# Design review of a minibinder against flagellar FliJ

The target is FliJ from Burkholderiaceae, a protein of the flagellar export machinery.

Target sequence: MNARHVVAGLSHLVAMRAKEVDRLKVDVAARDAEGARYRHHISQMTLLMQSVDTGTQVHPEHAMNGARYRSAIANLIHLHQHQLAKHEALLAGLRADLCRARLRYEQIDRVRSKKLGALELEKRARDRKLEDQQASQAWLRRRLSQQRSISTHSDQARTPCSAVLETQW

Starting binder: MSEEQREIIARMAELLAASGDLISRTDPDSESAREWKREAARLLPQMMRDFLEQAEAEERRRR

Predicted structure:
């Protein structure tokens, strides 16, 4: 009774911890995908800067424009790299949170598993005792049937309960 | 404008829009995000203007 209520409570806690782990997994995956997008954009800006250089070469006035565009695009890349670094720091924090949430889940699940195992052992013990009681009753019925057929009267009924009957309590 | 210059403008416009959407979702009110937006908003019109001026100068030379 009490042990079943404890296991039910632990199972609810395990479910809550599992939901927390799942939420953090989704958050980590989303942030990881965003980091990949930042890296992709930095790569594309780098290629575009090269294209701008190619398109403005040849004349001195185009060389000055190319240098200005290269500087502007480089500044945009630098700002994006700064955003990526902030994002990676946040992602590292989320991964740490996920690790801690997994540990909390595993601890509670371990406690629940121990309680379930104890309940199963108690159930097996009760089942064995019941089987022994049933076998003893069947044996006694057969012996009483044999005793009635032989028609013997004795004070054997005054014998204390057999060891099997005493273990039923 | 040359076909190459037109492609550079198109690629820049697409990239700046995608990058702006990403920053707006991930870090919308940071000083860095605001600086990025200001710099990006200035770059594309300036490139367009300069490329058009280059194309006009080339046309004048061919006459």
């Amino acid at each position: 009774m009490n042990a079943r209520h404890v296991v039910a409570g632990l199972s609810h806690l395990v479910a809550m911890r599992a939901k927390e782990v799942d939420r953090l997994k989704v958050d980590v995956a989303a942030r990881d995908a965003e980091g990949a997008r930042y890296r992709h954009h930095i790569s594309q800006m780098t290629l575009l800067m090269q294209s701008v250089d190619t398109g403005t070469q040849v004349h001195p006035e185009h060389a000055m424009n190319g240098a200005r565009y290269r500087s502007a695009i480089a500044n945009l890349i630098h700002l994006h790299q700064h955003q990526l670094a902030k994002h990676e720091a946040l992602l590292a924090g989320l991964r740490a949170d996920l690790c801690r949430a997994r540990l909390r889940y595993e601890q509670i699940d371990r406690v629940r598993s121990k309680k379930l195992g104890a309940l199963e052992l108690e159930k097996r013990a009760r089942d064995r005792k019941l089987e022994d009681q049933q076998a003893s009753q069947a044996w006694l019925r057969r012996r009483l049937s044999q005793q009635r057929s032989i028609s013997t009267h004795s004070d054997q009924a005054r014998t204390p309960c057999s060891a099997v009957l005493e273990t039923q309590w | 404008m040359s076909e190459e210059q037109r492609e550079i403008i198109a690629r820049m416009a697409e990239l700046l829009a995608a990058s702006g959407d990403l920053i707006s979702r991930t870090d919308p009110d940071s000083e860095s995000a605001r600086e990025w937006k200001r710099e990006a908003a200035r770059l594309l019109p300036q490139m367009m203007r300069d490329f058009l001026e280059q194309a006009e100068a080339e046309e004048r030379r061919r006459r």

The site spans two helical stretches of the target, E34 to V52 and H62 to H87. Nonpolar M45, L48, I73, L76 and L79 lie among tyrosines, histidines and other polar residues. The 63-residue binder meets this surface with two helices joined by a loop.

All structures and binding changes here are computed, not measured. Each round edits the best design so far, called the template.

1. The L15K form of the binder is predicted to grip the target far less tightly. In the template, L15 on the first helix rests against target H41, Q44 and M45, whereas the variant cannot be placed reliably. Burying a charge where leucine sat is the likely cost.

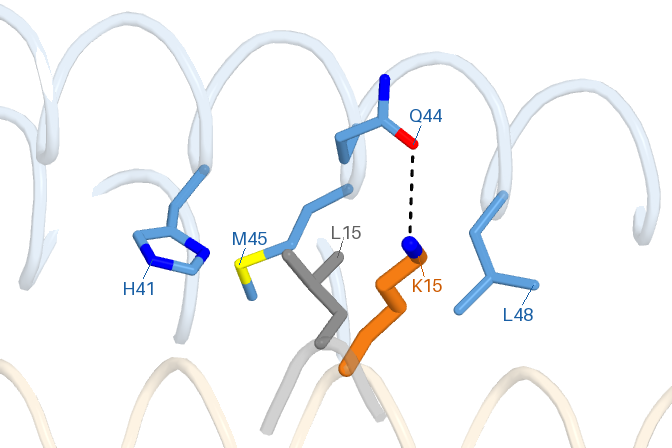
L15K beside target H41, Q44, M45 and L48, with the old side chain gray, the new one orange and target residues blue. Throughout, dashed lines are the polar contacts of just the one model drawn; a bond that most other predictions lack is treated as absent in the text.

2. The complex with the binder bearing Q54L is predicted to be looser than with the template. Both side chains lie against target H62 from late in the second helix, so the contacts do not explain the loss. A polar amide may suit this spot better.

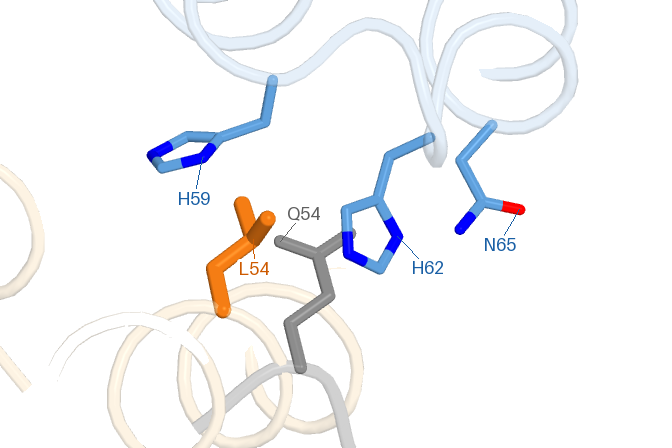
Q54L with target H59, H62 and N65.

3. E39D underperforms the template in predicted binding. The second-helix glutamate leans on target L76, while the shorter aspartate hydrogen-bonds to target N75 instead, and binder T26 loses contact with target E34. Since the charge is unchanged, reach toward L76 seems worth more than the new bond.

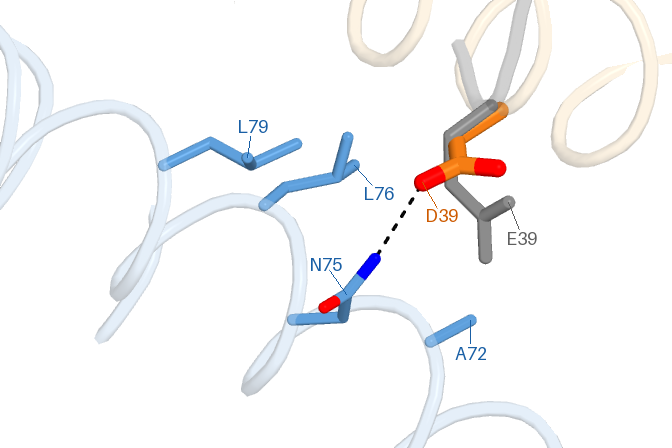
E39D with target A72, N75, L76 and L79.

4. The form carrying M12W and A40W is expected to hold the target far less tightly. Binder M12 nestles against target L48 and I73, and binder A40 only grazes target L76. With both tryptophans, no dependable arrangement emerges. Crowding is plausible, but neither edit can be blamed alone.

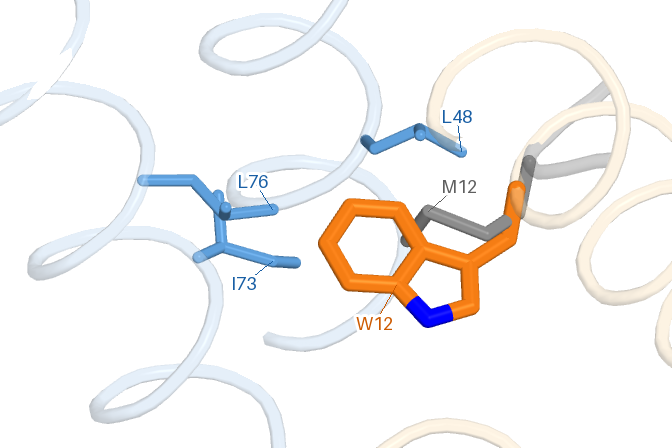
M12W with target L48, I73 and L76.

5. With L43Y, the modelled complex is looser than the template's. The second-helix leucine brushes target Y69, A72, I73 and L76, whereas tyrosine presses on A72 and hydrogen-bonds to target N75. Binder Q5, I8 and I9 gain contacts, but L15 and S19 let go of target H41, and L22 of target E34. The larger ring may shift the binder at a net cost.

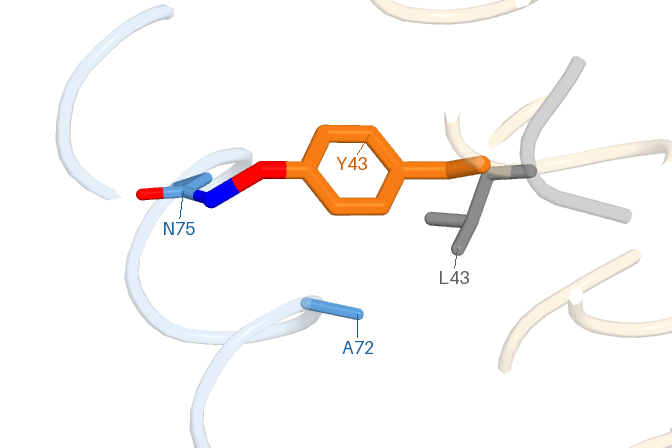
L43Y with target A72 and N75, the old binder laid onto the new pose.

6. F51L roughly matches the template in predicted binding and is not kept. The second-helix phenylalanine skims target Y69, and leucine finds no lasting partner. Binder I9 and M12 gain target Y69 and binder L16 gains target L76, perhaps offsetting first-helix contacts lost at target H41 and E34.

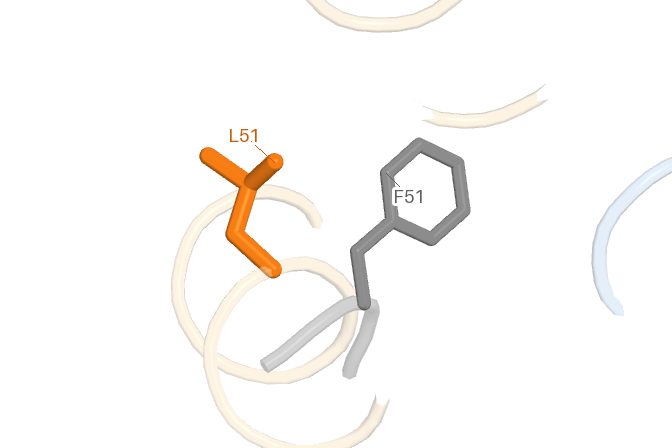
F51L, the old binder laid onto the new pose, with no target residue near enough to draw.

7. The form with S19D and L22F is predicted to grip far less tightly. On the template's first helix, S19 hydrogen-bonds to target H41, and L22 fits among target E34, R37, Y38 and H41. The variant has no trustworthy placement. A buried charge, an oversized ring or both could be responsible.

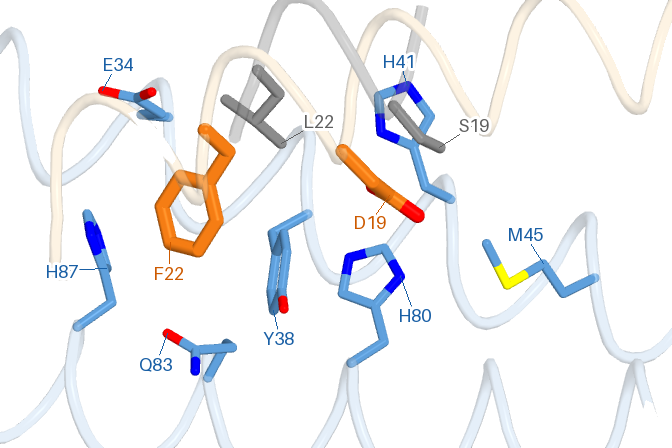
S19D and L22F with target E34, Y38, H41, M45, H80, Q83 and H87.

8. The complex bearing E35L is computed to be about as tight as before, so the template stays. Either side chain reaches target L79 from the second helix, and binder W36 picks up target M45 in the variant. The L79 contact apparently relies on side-chain carbons more than on charge.

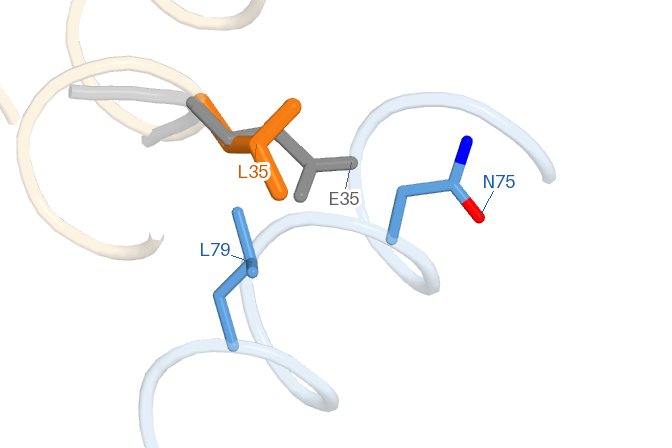
E35L with target N75 and L79.

9. M47E falls far short of the template in predicted binding. The second-helix methionine lies against target Y69, and the glutamate variant cannot be positioned with confidence. A flexible, nonpolar side chain suits an aromatic ring, whereas a carboxylate probably pays heavily to shed water there.

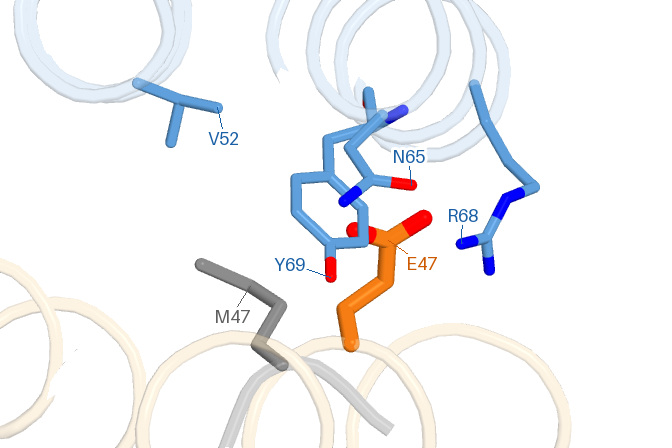
M47E laid onto the earlier design's pose, with target V52, N65, R68 and Y69.

10. The E39N form is expected to grip far less tightly. Glutamate's contact with target L76 fades to a light touch on L76 and L79, while binder I8 loses target S51 and binder L22 loses target E34. Taken with E39D, this suggests that shortening the side chain hurts and removing its charge hurts further.

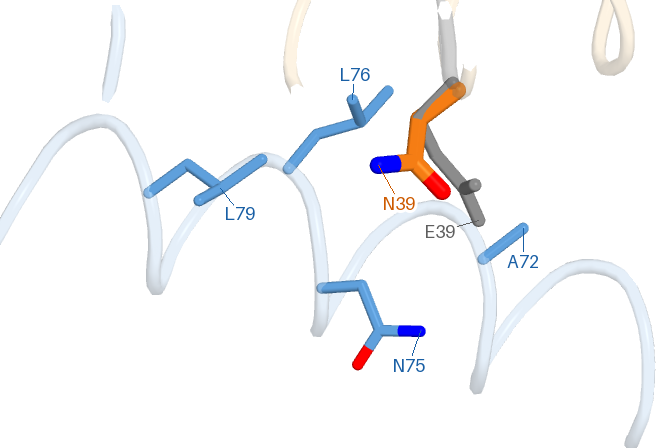
E39N with target A72, N75, L76 and L79.

11. The complex bearing T26L is predicted to be looser. At the end of the first helix, threonine touches target E34 and hydrogen-bonds to target Y38. Leucine contacts target Y38 and H87 but has no hydroxyl, and neighboring binder D27 loses its hold on target Q83. Disrupting these polar links probably explains the decline.

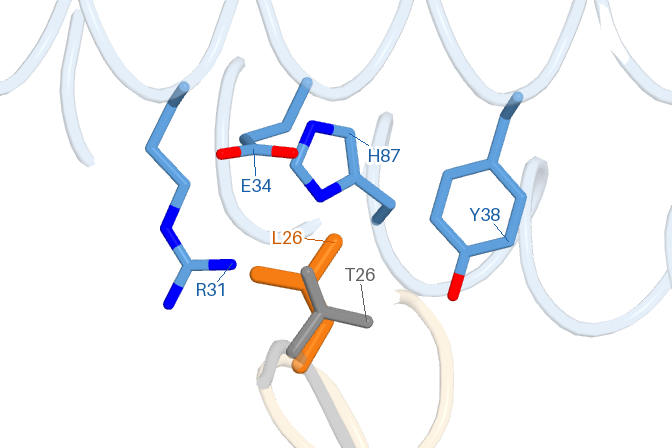
T26L with target R31, E34, Y38 and H87.

12. W36F outperforms the template in predicted binding and is carried forward. On the second helix, phenylalanine keeps tryptophan's contacts with target L76, L79 and H80 and adds M45. The smaller, wholly nonpolar ring may seat better between the target helices. Reaching M45 is probably not the whole reason, since tryptophan does so in round 8 without a gain.

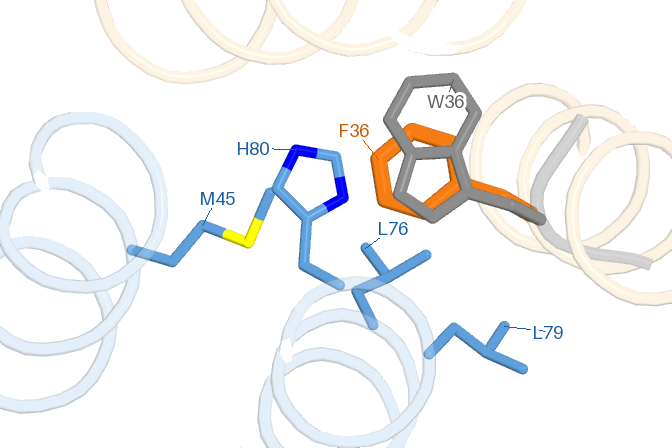
W36F with target M45, L76, L79 and H80.

13. The R25Q form is predicted to grip about as tightly as the new template and is not kept. The first-helix arginine sits near target R37, another positive charge, and glutamine only grazes that residue. Any repulsion seems to cost little, perhaps because water screens it.

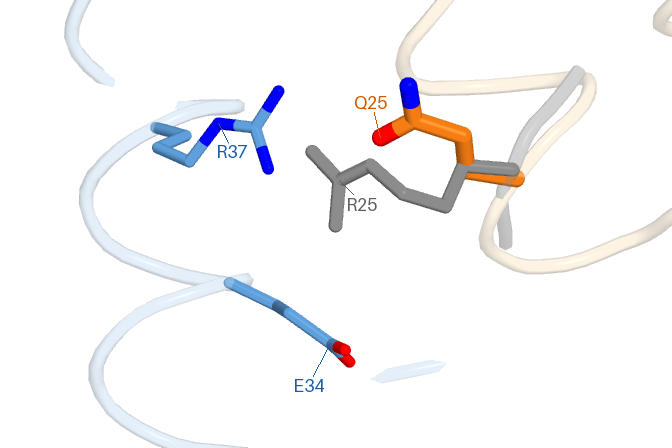
R25Q with target E34 and R37.

14. With R61H, the modelled complex is about as tight as the template's, and arginine stays. Near the binder's C-terminus, R61 forms a salt bridge with target E61, while histidine makes no persistent contact. This peripheral pairing appears to contribute little.

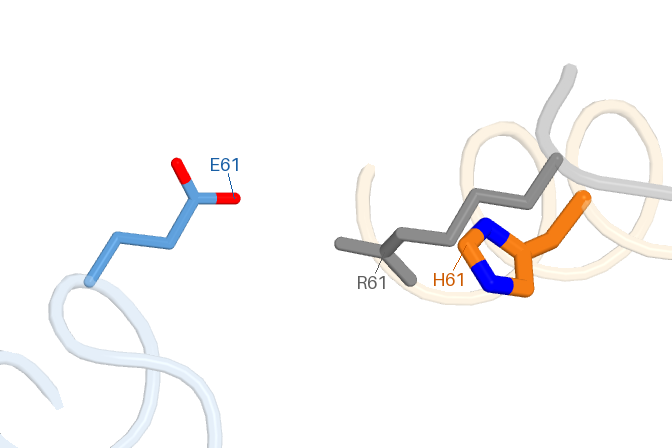
R61H with target E61.

15. L15V comes out about level with the template in predicted binding and is not adopted. Valine keeps target Q44 and trades target H41 and M45 for L48. Binder S19 settles against H41, and binder E58 loses a hydrogen bond to target H59. Compared with lysine in round 1, this suggests that nonpolar character matters more than exact size.

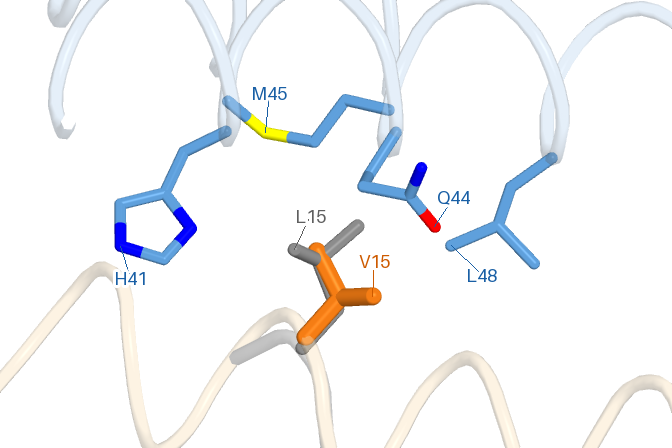
L15V with target H41, Q44, M45 and L48.

16. The L22M form is expected to hold the target less tightly. Both side chains meet target R37, Y38 and H41, and binder S19 even gains a hydrogen bond to target H80, so the contacts leave the loss unexplained. Methionine's greater flexibility may make it costlier to fix in place.

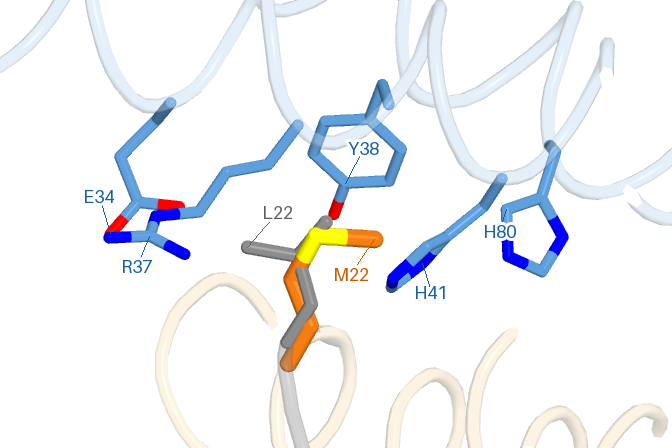
L22M with target E34, R37, Y38, H41 and H80.

17. The complex bearing I8L and D27Q is predicted to be tighter, and both edits join the template. Early in the first helix, position 8 moves from target S51 to nonpolar V52. In the loop, glutamine keeps aspartate's contacts with target Q83 and adds a hydrogen bond to its backbone. The salt bridge to target K86 goes, as does binder E58's bond to target H59. Either edit, or both, could supply the gain.

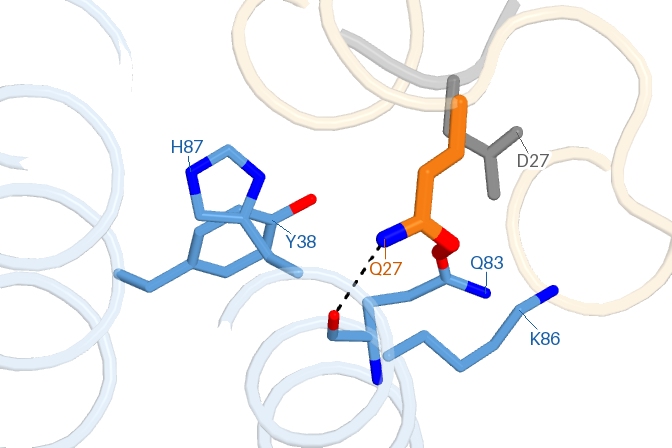
D27Q with target Y38, Q83, K86 and H87.

18. A40F underperforms the template by a wide margin in predicted binding. Like alanine, phenylalanine only skims target L76 from the second helix, and binder F51 gains contact with target Y69. These contacts do not account for the drop. The ring might disturb how the binder's own helices fit together, which would also be consistent with round 4.

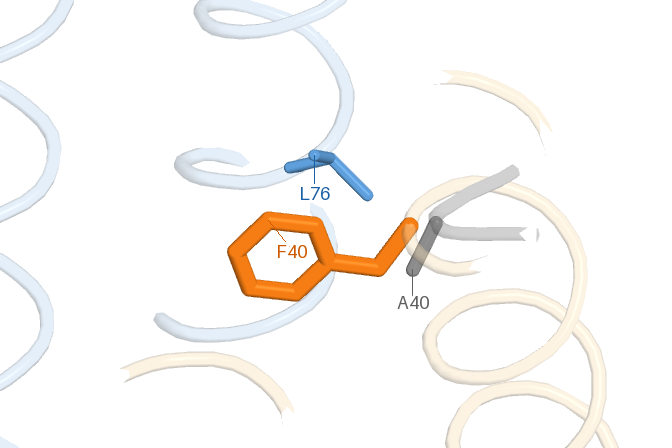
A40F with target L76.

19. The S19A form is predicted to grip about as tightly, leaving the template unchanged. Serine's hydrogen bond to target H41 gives way to simple contact with the same residue. The hydroxyl therefore looks dispensable when the side chain stays small.

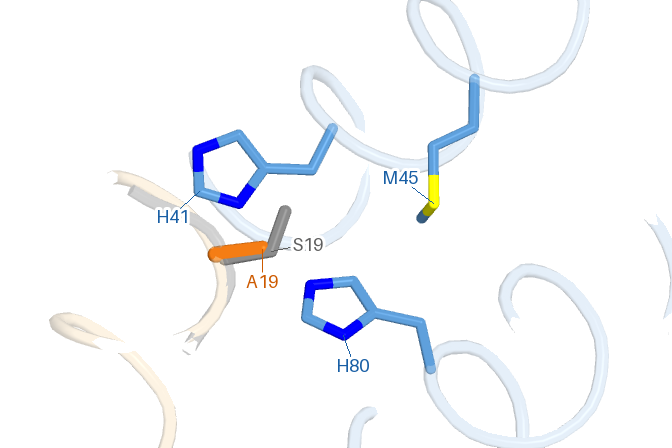
S19A with target H41, M45 and H80.

The best design comes from round 17 and carries I8L, D27Q and W36F. Its predicted binding is far better than that of the starting binder, and its interface is modelled with confidence.

Final binder: MSEEQRELIARMAELLAASGDLISRTQPDSESAREFKREAARLLPQMMRDFLEQAEAEERRRR

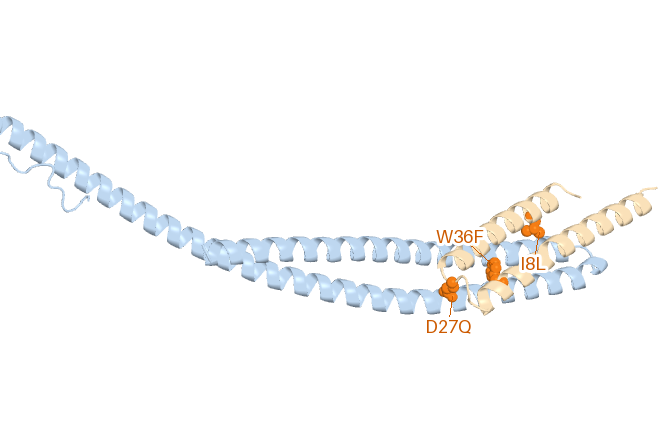
The whole final complex, with the target pale blue, the binder pale orange and the side chains changed by I8L, D27Q and W36F as orange spheres.

Against this target, the predictions favor a nonpolar core of moderately sized side chains. Binder position 36 does better with phenylalanine than tryptophan against target M45, L76, L79 and H80. Position 15 accepts leucine or valine, position 22 prefers leucine to methionine, and methionine at 47 suits target Y69. Binder M12 covers target L48 and I73, though it is never edited alone.

Around that core, the predictions favor polar residues with suitable reach: binder T26 bonding to target Y38, binder E39 lying along target L76, and binder Q54 beside target H62. Binder L8 and Q27, which meet target V52 and Q83, are supported only as a pair. Binder position 19 takes serine or alanine, and positions 25, 35, 51 and 61 each tolerate the one replacement tried.

The changes to avoid in the binder are lysine at 15, glutamate at 47, shorter side chains at 39, leucine at 26 or 54, and large rings at 40 or 43. The pairs M12W with A40W and S19D with L22F are also strongly disfavored. An added hydrogen bond is no assurance of tighter predicted binding, especially when existing contacts are lost to make it.